The target is the UPF0735 ACT domain-containing protein HMPREF9161_00380 from Bacillota, and the sequence used may represent one domain of it. Its binding site comprises a strand, an adjacent helix and nearby loops.

Target sequence: MGIDMNGVYLVREEILPKSIRKTILAKEMIHRGEVLTVNEAVAKANLSRSAYYKYKDYVFPFFEATRDKIITLSLSIRRQSGVLRDVLGVIAAAEGNVMTVNQGLPMQGTARVDIAVETIYLKGDLQALMDGINRVAGVERLEVIAQS

Starting minibinder, 94 residues: MEIFQLDATFEVILDANGRLQLRQVAIVTDEEGNETTLFDIIVPISESQRVRAPLFSVTIQLAARNREEAVRQARAFLEENLPFLIEFFVSEIQ

This is the structural model for those sequences.
Amino acid sequence: MGIDMNGVYLVREEILPKSIRKTILAKEMIHRGEVLTVNEAVAKANLSRSAYYKYKDYVFPFFEATRDKIITLSLSIRRQSGVLRDVLGVIAAAEGNVMTVNQGLPMQGTARVDIAVETIYLKGDLQALMDGINRVAGVERLEVIAQS
Amino acid sequence: MEIFQLDATFEVILDANGRLQLRQVAIVTDEEGNETTLFDIIVPISESQRVRAPLFSVTIQLAARNREEAVRQARAFLEENLPFLIEFFVSEIQ
Repeated sequence: MGIDMNGVYLVREEILPKSIRKTILAKEMIHRGEVLTVNEAVAKANLSRSAYYKYKDYVFPFFEATRDKIITLSLSIRRQSGVLRDVLGVIAAAEGNVMTVNQGLPMQGTARVDIAVETIYLKGDLQALMDGINRVAGVERLEVIAQS
Repeated sequence: MEIFQLDATFEVILDANGRLQLRQVAIVTDEEGNETTLFDIIVPISESQRVRAPLFSVTIQLAARNREEAVRQARAFLEENLPFLIEFFVSEIQ
């Protein structure tokens, strides 16, 4: 089976040439608002402007779910004020990055909520986060759904 | 009772000058696919702020007797939760 020379491929960061990794870093700094201009971004990334413009349209940080960095927390919450906000507050305090929230219809006073959390910057371990969420009044069931 | 869906999305975009902006959209959709836009606004992202991802979305299913009630439920959800949702996505730099 040959490689598709006209295709787009997903590759791990550690095998990328340094100039390409720096281009991704510069794009992320701009995207996250850590800098306001390309000149600031490339200076901080130790990258030339010419290299940045050469690569910027061909390489992209992967913000979508990856199997190892994003988990889905599935919980049942009571239909009462403040429960979801309090859960989100616990995740924020642990520096989990919430990517999506999906809340289904309440059934018999509870609703299922699936929260996709990027854990790359998480303070503490996952069990500590889950323990904190379980302590929120109105949370009944909490589990981690394996990514596939 | 009818099923409605609230979709709230937060997306980083660039203006014509290459500066970061936050587009915020909230839409309630009925079972027939008819949409009611609650807001669709663009707000600048200042240099004192940090964005953690290019896109963040929330999807909430609502049961309501009619569209007016569904919109009330959606607005109540957003009033309670929107500041926390935005803060996960855009925060102040220390």

All structures and binding outcomes described here are computed, and none comes from a laboratory measurement.

In the starting design, Ser57, Thr59 and Gln61 in the binder's fifth strand form backbone hydrogen bonds along target Met99, Val101 and Gln103. The binder's first helix lies against the target helix bearing Leu84, Arg85, Leu88 and Ala92. Each candidate makes replacements in the best design so far and is compared with it.

## Candidate 1: Leu20Ile and Arg52His

Binder Leu20, in the second strand, has no stable target contact, while loop residue Arg52 grazes target Asn97. With both replaced, predicted binding is essentially unchanged, and neither replacement is kept. The binder shifts, but Ile20 stays off the interface and His52 only brushes the same asparagine.

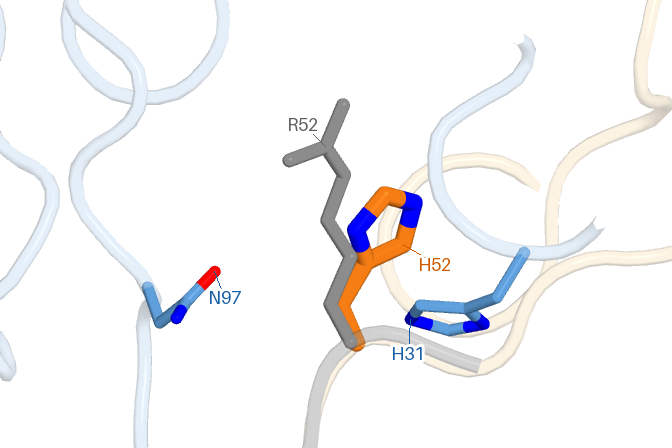
Arg52His near target His31 and Asn97, with the old binder overlaid on the new pose, the old side chain gray, the new one orange and target residues blue. Each close-up shows one of several predicted models, with close polar atoms joined by dashes; the text follows the consensus of the predictions, so the two can differ.

## Candidate 2: Gln49Ser and Phe84Asp

Binder Gln49, in the fourth strand, lacks a lasting contact, whereas helical Phe84 rests against target Arg85. The pair performs about equally in silico and is set aside. In a shifted pose, Asp84 still packs against that arginine and adds a salt bridge, which may offset the loss of the ring.

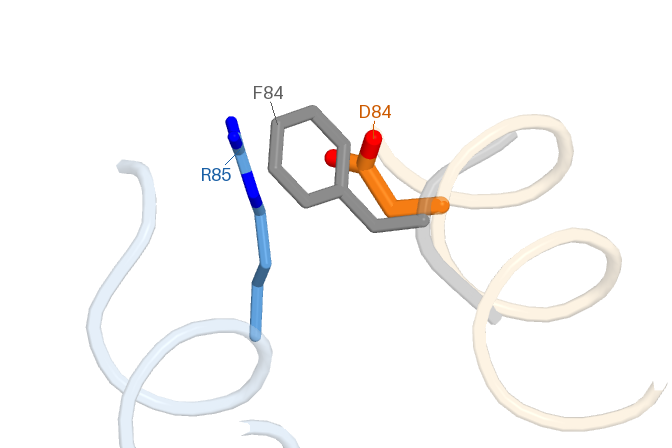
Phe84Asp beside target Arg85.

## Candidate 3: Phe56Leu

Phe56, in the binder's fifth strand, lies against target Val98. Leucine gives a better predicted binder and is carried forward. Leu56 keeps the contact as the binder repositions, suggesting that a smaller, more flexible hydrophobic side chain fits more easily here.

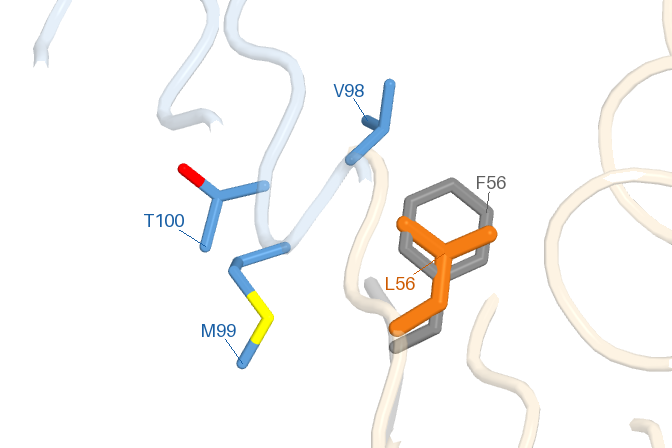
Phe56Leu with target Val98, Met99 and Thr100.

## Candidate 4: Leu56Ala and Ile60Leu

On the same binder strand, Leu56 meets target Val98 and Ile60 meets target Gln103. This combination underperforms in silico and is dropped. Leu60 keeps its partner, but Ala56 merely grazes target Met99. Binder Thr59 gains a hydrogen bond to target Asn102, while binder Glu80 stops packing against target Ser81. Alanine is probably too short, although either replacement could contribute.

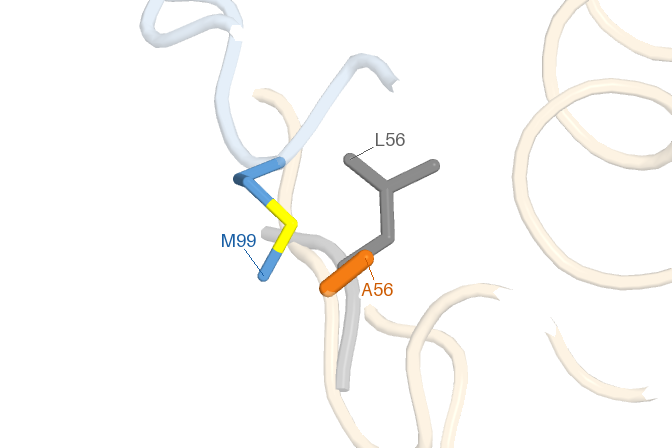
Leu56Ala near target Met99.

## Candidate 5: Ile60Val and Phe84Val

Binder Ile60 contacts target Gln103 from the strand, and binder Phe84 contacts target Arg85 from the helix. Together the replacements are predicted to boost binding, and both are kept. Val60 preserves its contact, while Val84 settles against target Leu88. A compact nonpolar group plausibly suits that leucine, but neither valine can be credited alone.

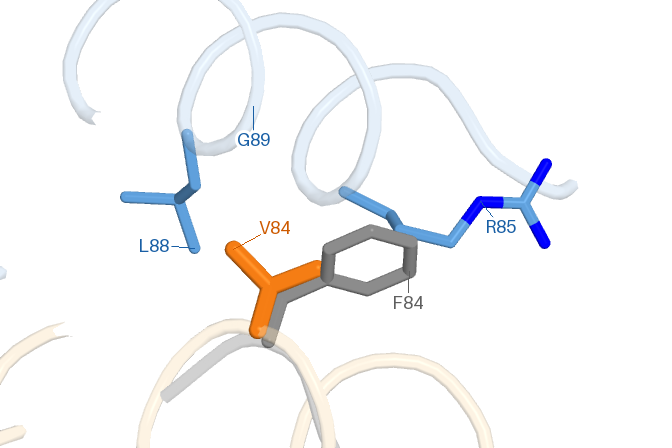
Phe84Val with target Arg85, Leu88 and Gly89.

## Candidate 6: Ala53His

Ala53 sits in a binder loop without a persistent target contact. Histidine makes little difference to predicted binding and is not retained. It does pack against target Asn97 and Met99 and hydrogen-bond to the backbone of target Val98, and binder Arg52 gains a hydrogen bond to target Asn97. The cost of stripping water from these polar groups may cancel their benefit.

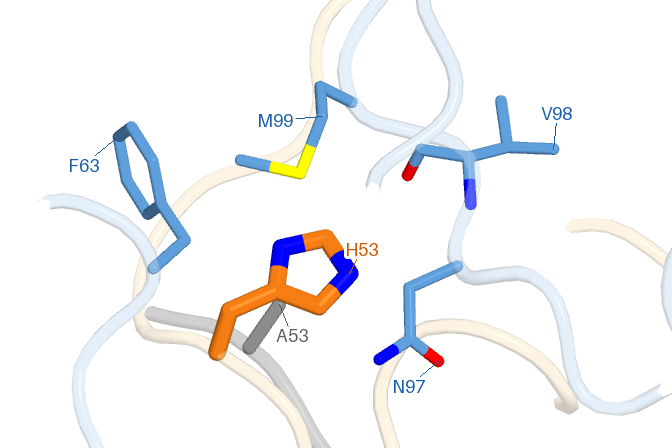
Ala53His with target Phe63, Asn97, Val98 and Met99.

## Candidate 7: Phe88Trp

Phe88, on the binder helix, covers a hydrophobic patch formed by target Leu88, Ile91, Ala92 and Val98. Tryptophan is expected neither to help nor to hurt, so it is not adopted. In an altered pose, Trp88 meets target Ala92, Glu95, Gly96 and Asn97, hydrogen-bonding to the glycine's backbone, and binder Asn81 reaches target Leu84. The larger ring appears to trade hydrophobic packing for more polar contacts.

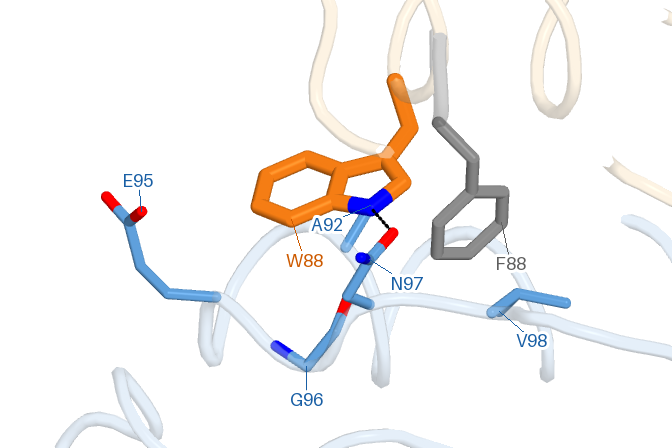
Phe88Trp with target Ala92 and Glu95 through Val98.

## Candidate 8: Asn81Tyr and Leu85Met

In the binder helix, Asn81 hydrogen-bonds to the backbone of target Arg85, and Leu85 leans on target Leu88. Predicted binding is reduced, and the pair is discarded. The binder moves, with Tyr81 against target Leu84 and Arg85 and Met85 still against target Leu88. Binder Arg52 gains a salt bridge to target Glu95, and binder Val84 reaches target Arg85. The lost hydrogen bond may outweigh these gains, though methionine could also be responsible.

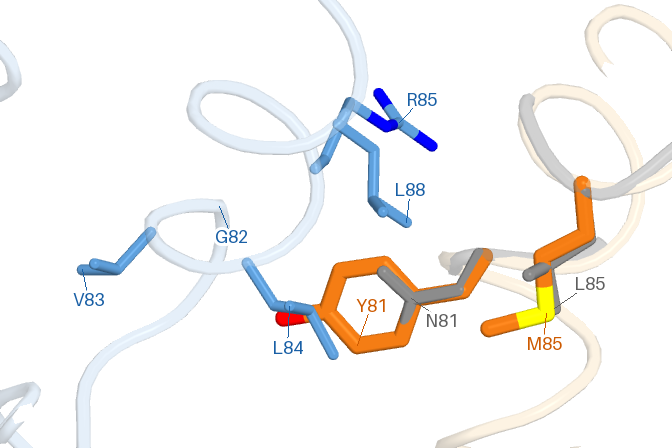
Asn81Tyr and Leu85Met with target Gly82 through Arg85 and Leu88.

## Candidate 9: Phe88Leu

Binder Phe88 still occupies the patch of target Leu88, Ile91, Ala92 and Val98. The leucine variant outperforms in silico and becomes the best design so far. It keeps all of these partners, and binder Val84 adds packing against target Arg85. Leucine may cover the patch while letting the helices settle together more comfortably.

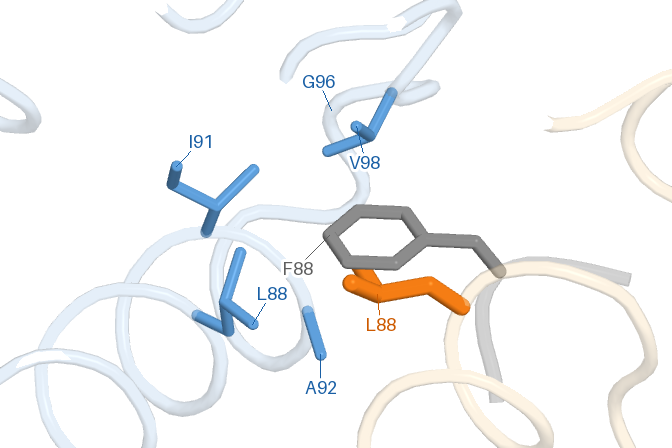
Phe88Leu with target Leu88, Ile91, Ala92 and Val98.

## Candidate 10: Ser57Glu

Binder Ser57 pairs with target Met99 and Val101 through backbone hydrogen bonds. Predicted binding holds level with glutamate, and serine stays. Glu57 makes the same bonds, which do not involve the side chain.

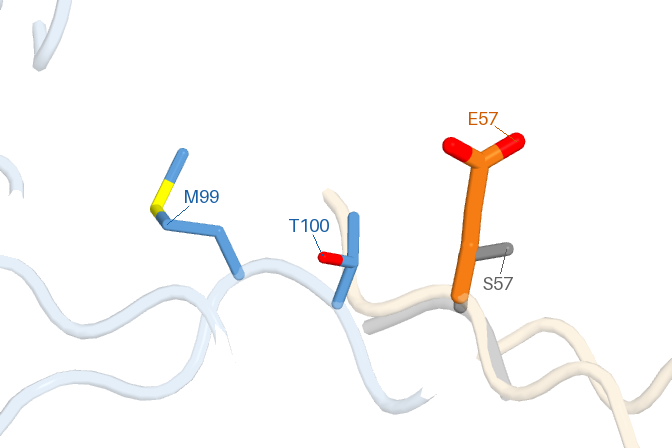
Ser57Glu beside target Met99 and Thr100.

## Candidate 11: Val51Leu and Leu85Lys

Val51, in the binder's fourth strand, has no regular target partner, while helical Leu85 contacts target Leu88. The result is a poorer predicted binder and is not kept. Leu51 remains unengaged, and Lys85 only skims target Asn97. As the pose changes, binder Leu88 loses target Leu88 and Ile91, and binder Asn81 moves its packing from target Arg85 to Leu84. A charge beside the hydrophobic patch is the likely cause, although lysine is not tested alone.

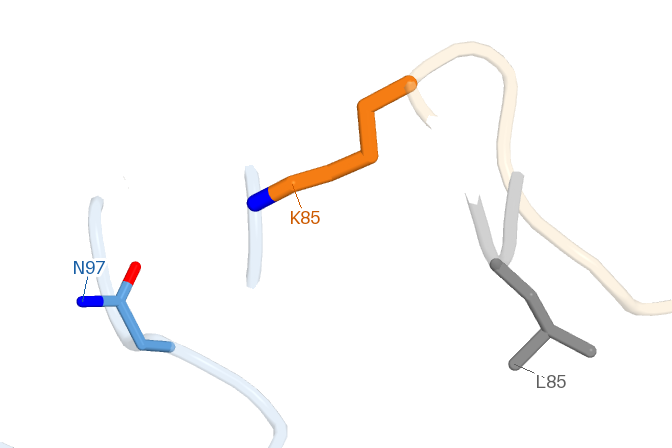
Leu85Lys near target Asn97.

## Candidate 12: Val51Ile

Binder Val51, which has no lasting target contact, is now replaced alone. Isoleucine leaves predicted binding about the same and is not carried forward. Despite a shift in pose, Ile51 likewise finds no stable partner.

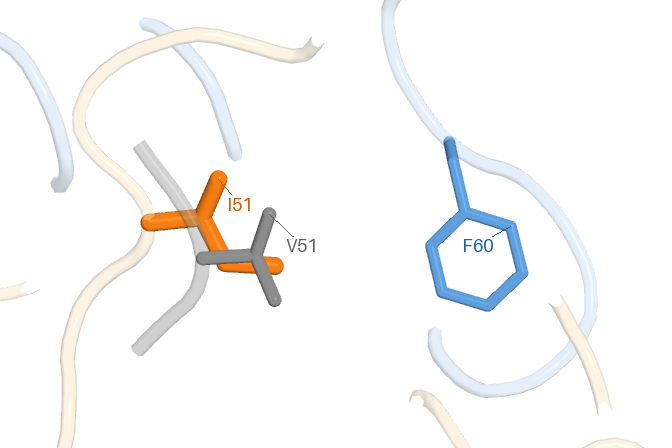
Val51Ile near target Phe60.

## Candidate 13: Ala16Glu

Ala16 lies in a binder loop away from the interface. Glutamate has no clear effect in silico, so alanine remains. The binder moves, but the new charge is apparently too remote to matter.

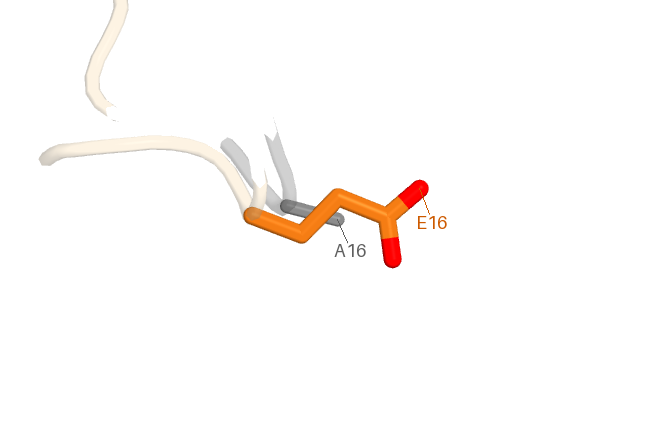
Ala16Glu, with no target residue close enough to draw.

## Candidate 14: Ser57Lys

Binder Ser57, whose backbone bonds to target Met99 and Val101, now receives a positive charge. Predicted binding is again about unchanged, and serine is retained. Lys57 preserves the pairing, and tolerance of both charges suggests that this position contributes mainly through its backbone.

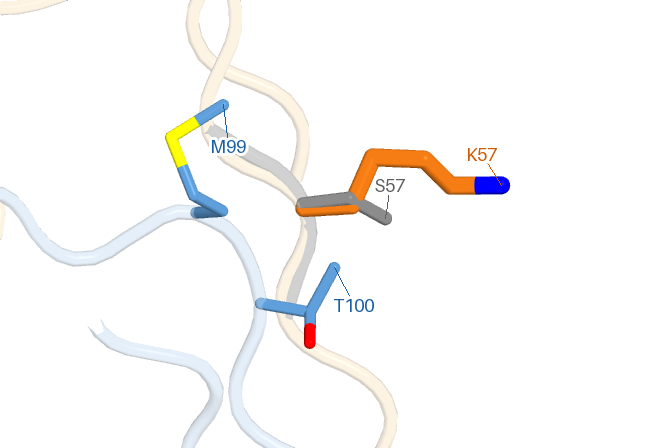
Ser57Lys beside target Met99 and Thr100.

## Candidate 15: Ile93Leu

Ile93, in the binder's terminal loop, makes no consistent target contact. The variant is a comparable predicted binder and is set aside. Leu93 also remains unengaged, consistent with a minor role for this position.

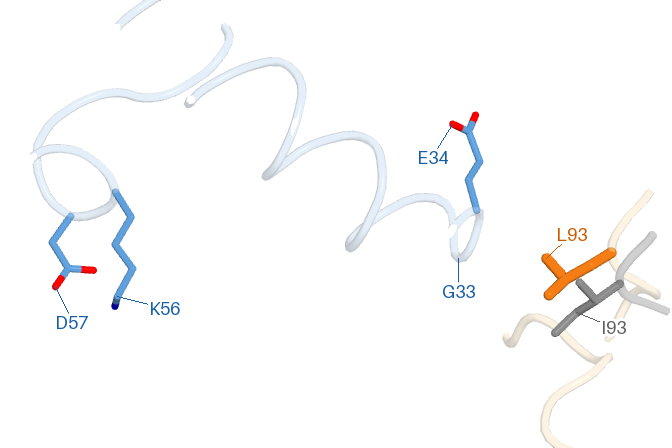
Ile93Leu with target Gly33, Glu34, Lys56 and Asp57.

## Candidate 16: Val84Gln

Val84, on the binder helix, sits against target Arg85 and Leu88. Glutamine is predicted to diminish binding, so valine stays. Gln84 keeps both partners and adds target Gly89, but packing is lost between binder Asn81 and target Arg85 and between binder Leu88 and target Ile91. The longer side chain may disturb its neighbors. Polarity alone is a less convincing explanation, since the earlier aspartate variant roughly matches its phenylalanine parent.

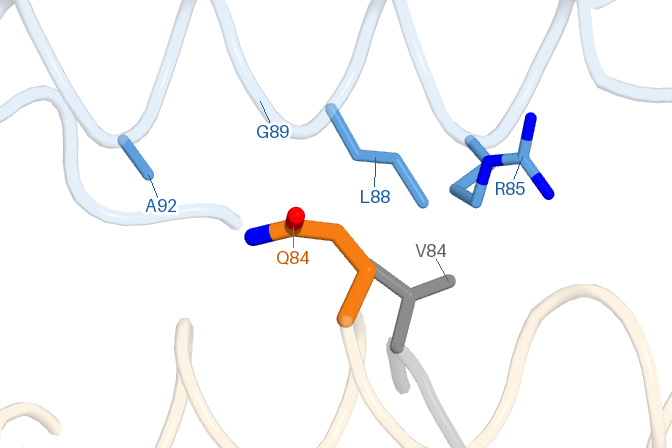
Val84Gln with target Arg85, Leu88, Gly89 and Ala92.

## Candidate 17: Glu87Lys

Glu87, on the binder helix, lightly brushes target Ala92. Reversing its charge scarcely alters predicted binding, and glutamate is kept. In the shifted pose, Lys87 has no stable contact, suggesting a peripheral position.

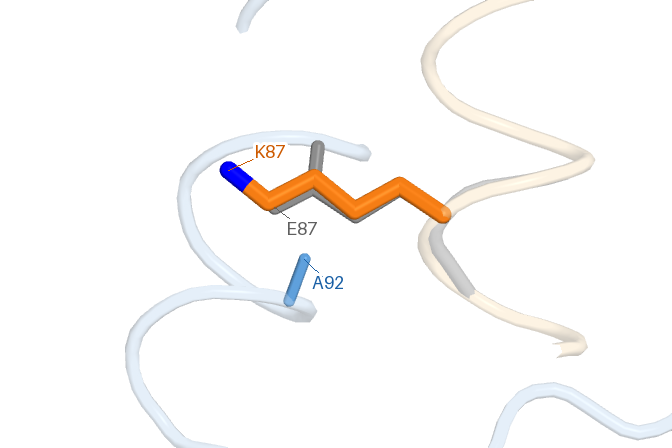
Glu87Lys near target Ala92.

## Candidate 18: Ile3Thr and Glu69Asp

Ile3, in the binder's first strand, rests on target Leu105, while helical Glu69 has no persistent partner. The pair is about neutral in silico and is not adopted. The binder shifts, Thr3 only grazes that leucine, and Asp69 stays unengaged. The contact at position 3 therefore seems to contribute little.

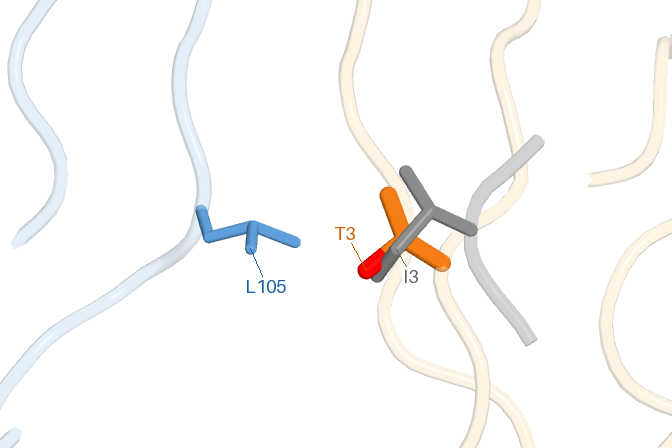
Ile3Thr beside target Leu105.

## The final design

The best design overall is candidate 9, which carries Phe56Leu, Ile60Val, Phe84Val and Phe88Leu. It is a far better predicted binder than the start, and its interface is modelled with confidence.

Final sequence: MEIFQLDATFEVILDANGRLQLRQVAIVTDEEGNETTLFDIIVPISESQRVRAPLLSVTVQLAARNREEAVRQARAFLEENLPVLIELFVSEIQ

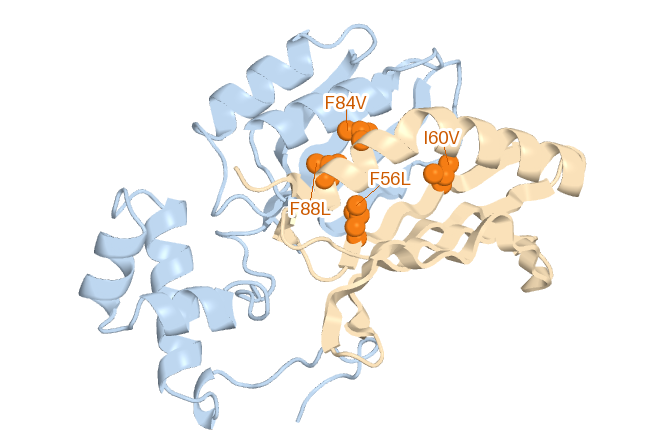
The final complex, with the target pale blue, the binder pale orange and side chains that differ from the start as orange spheres.

The predictions favor a binder that pairs a strand with the target and lays compact hydrophobic side chains against the neighboring helix. Binder positions 57, 59 and 61 supply the backbone hydrogen bonds, and position 57 accepts either charge. Leucine is preferred at position 56, against target Val98 and Met99, while valines at 58 and 60 meet target Val101 and Gln103.

On the binder helix, the favored arrangement has valine at 84 against target Arg85 and Leu88, leucine at 85 against target Leu88, and leucine at 88 across the hydrophobic patch. Binder Glu80 and Asn81 add hydrogen bonds, and binder Phe77 covers target Leu84, although none of these three is varied alone.

The predictions argue against restoring phenylalanine at binder position 56 or 88 and against glutamine at 84. Less certainly, because the evidence comes from paired replacements, they disfavor alanine at 56, lysine at 85, and tyrosine at 81 together with methionine at 85. Extra polar contacts at the rim bring no clear predicted gain, so the priority is a close aliphatic fit beside an intact strand pairing.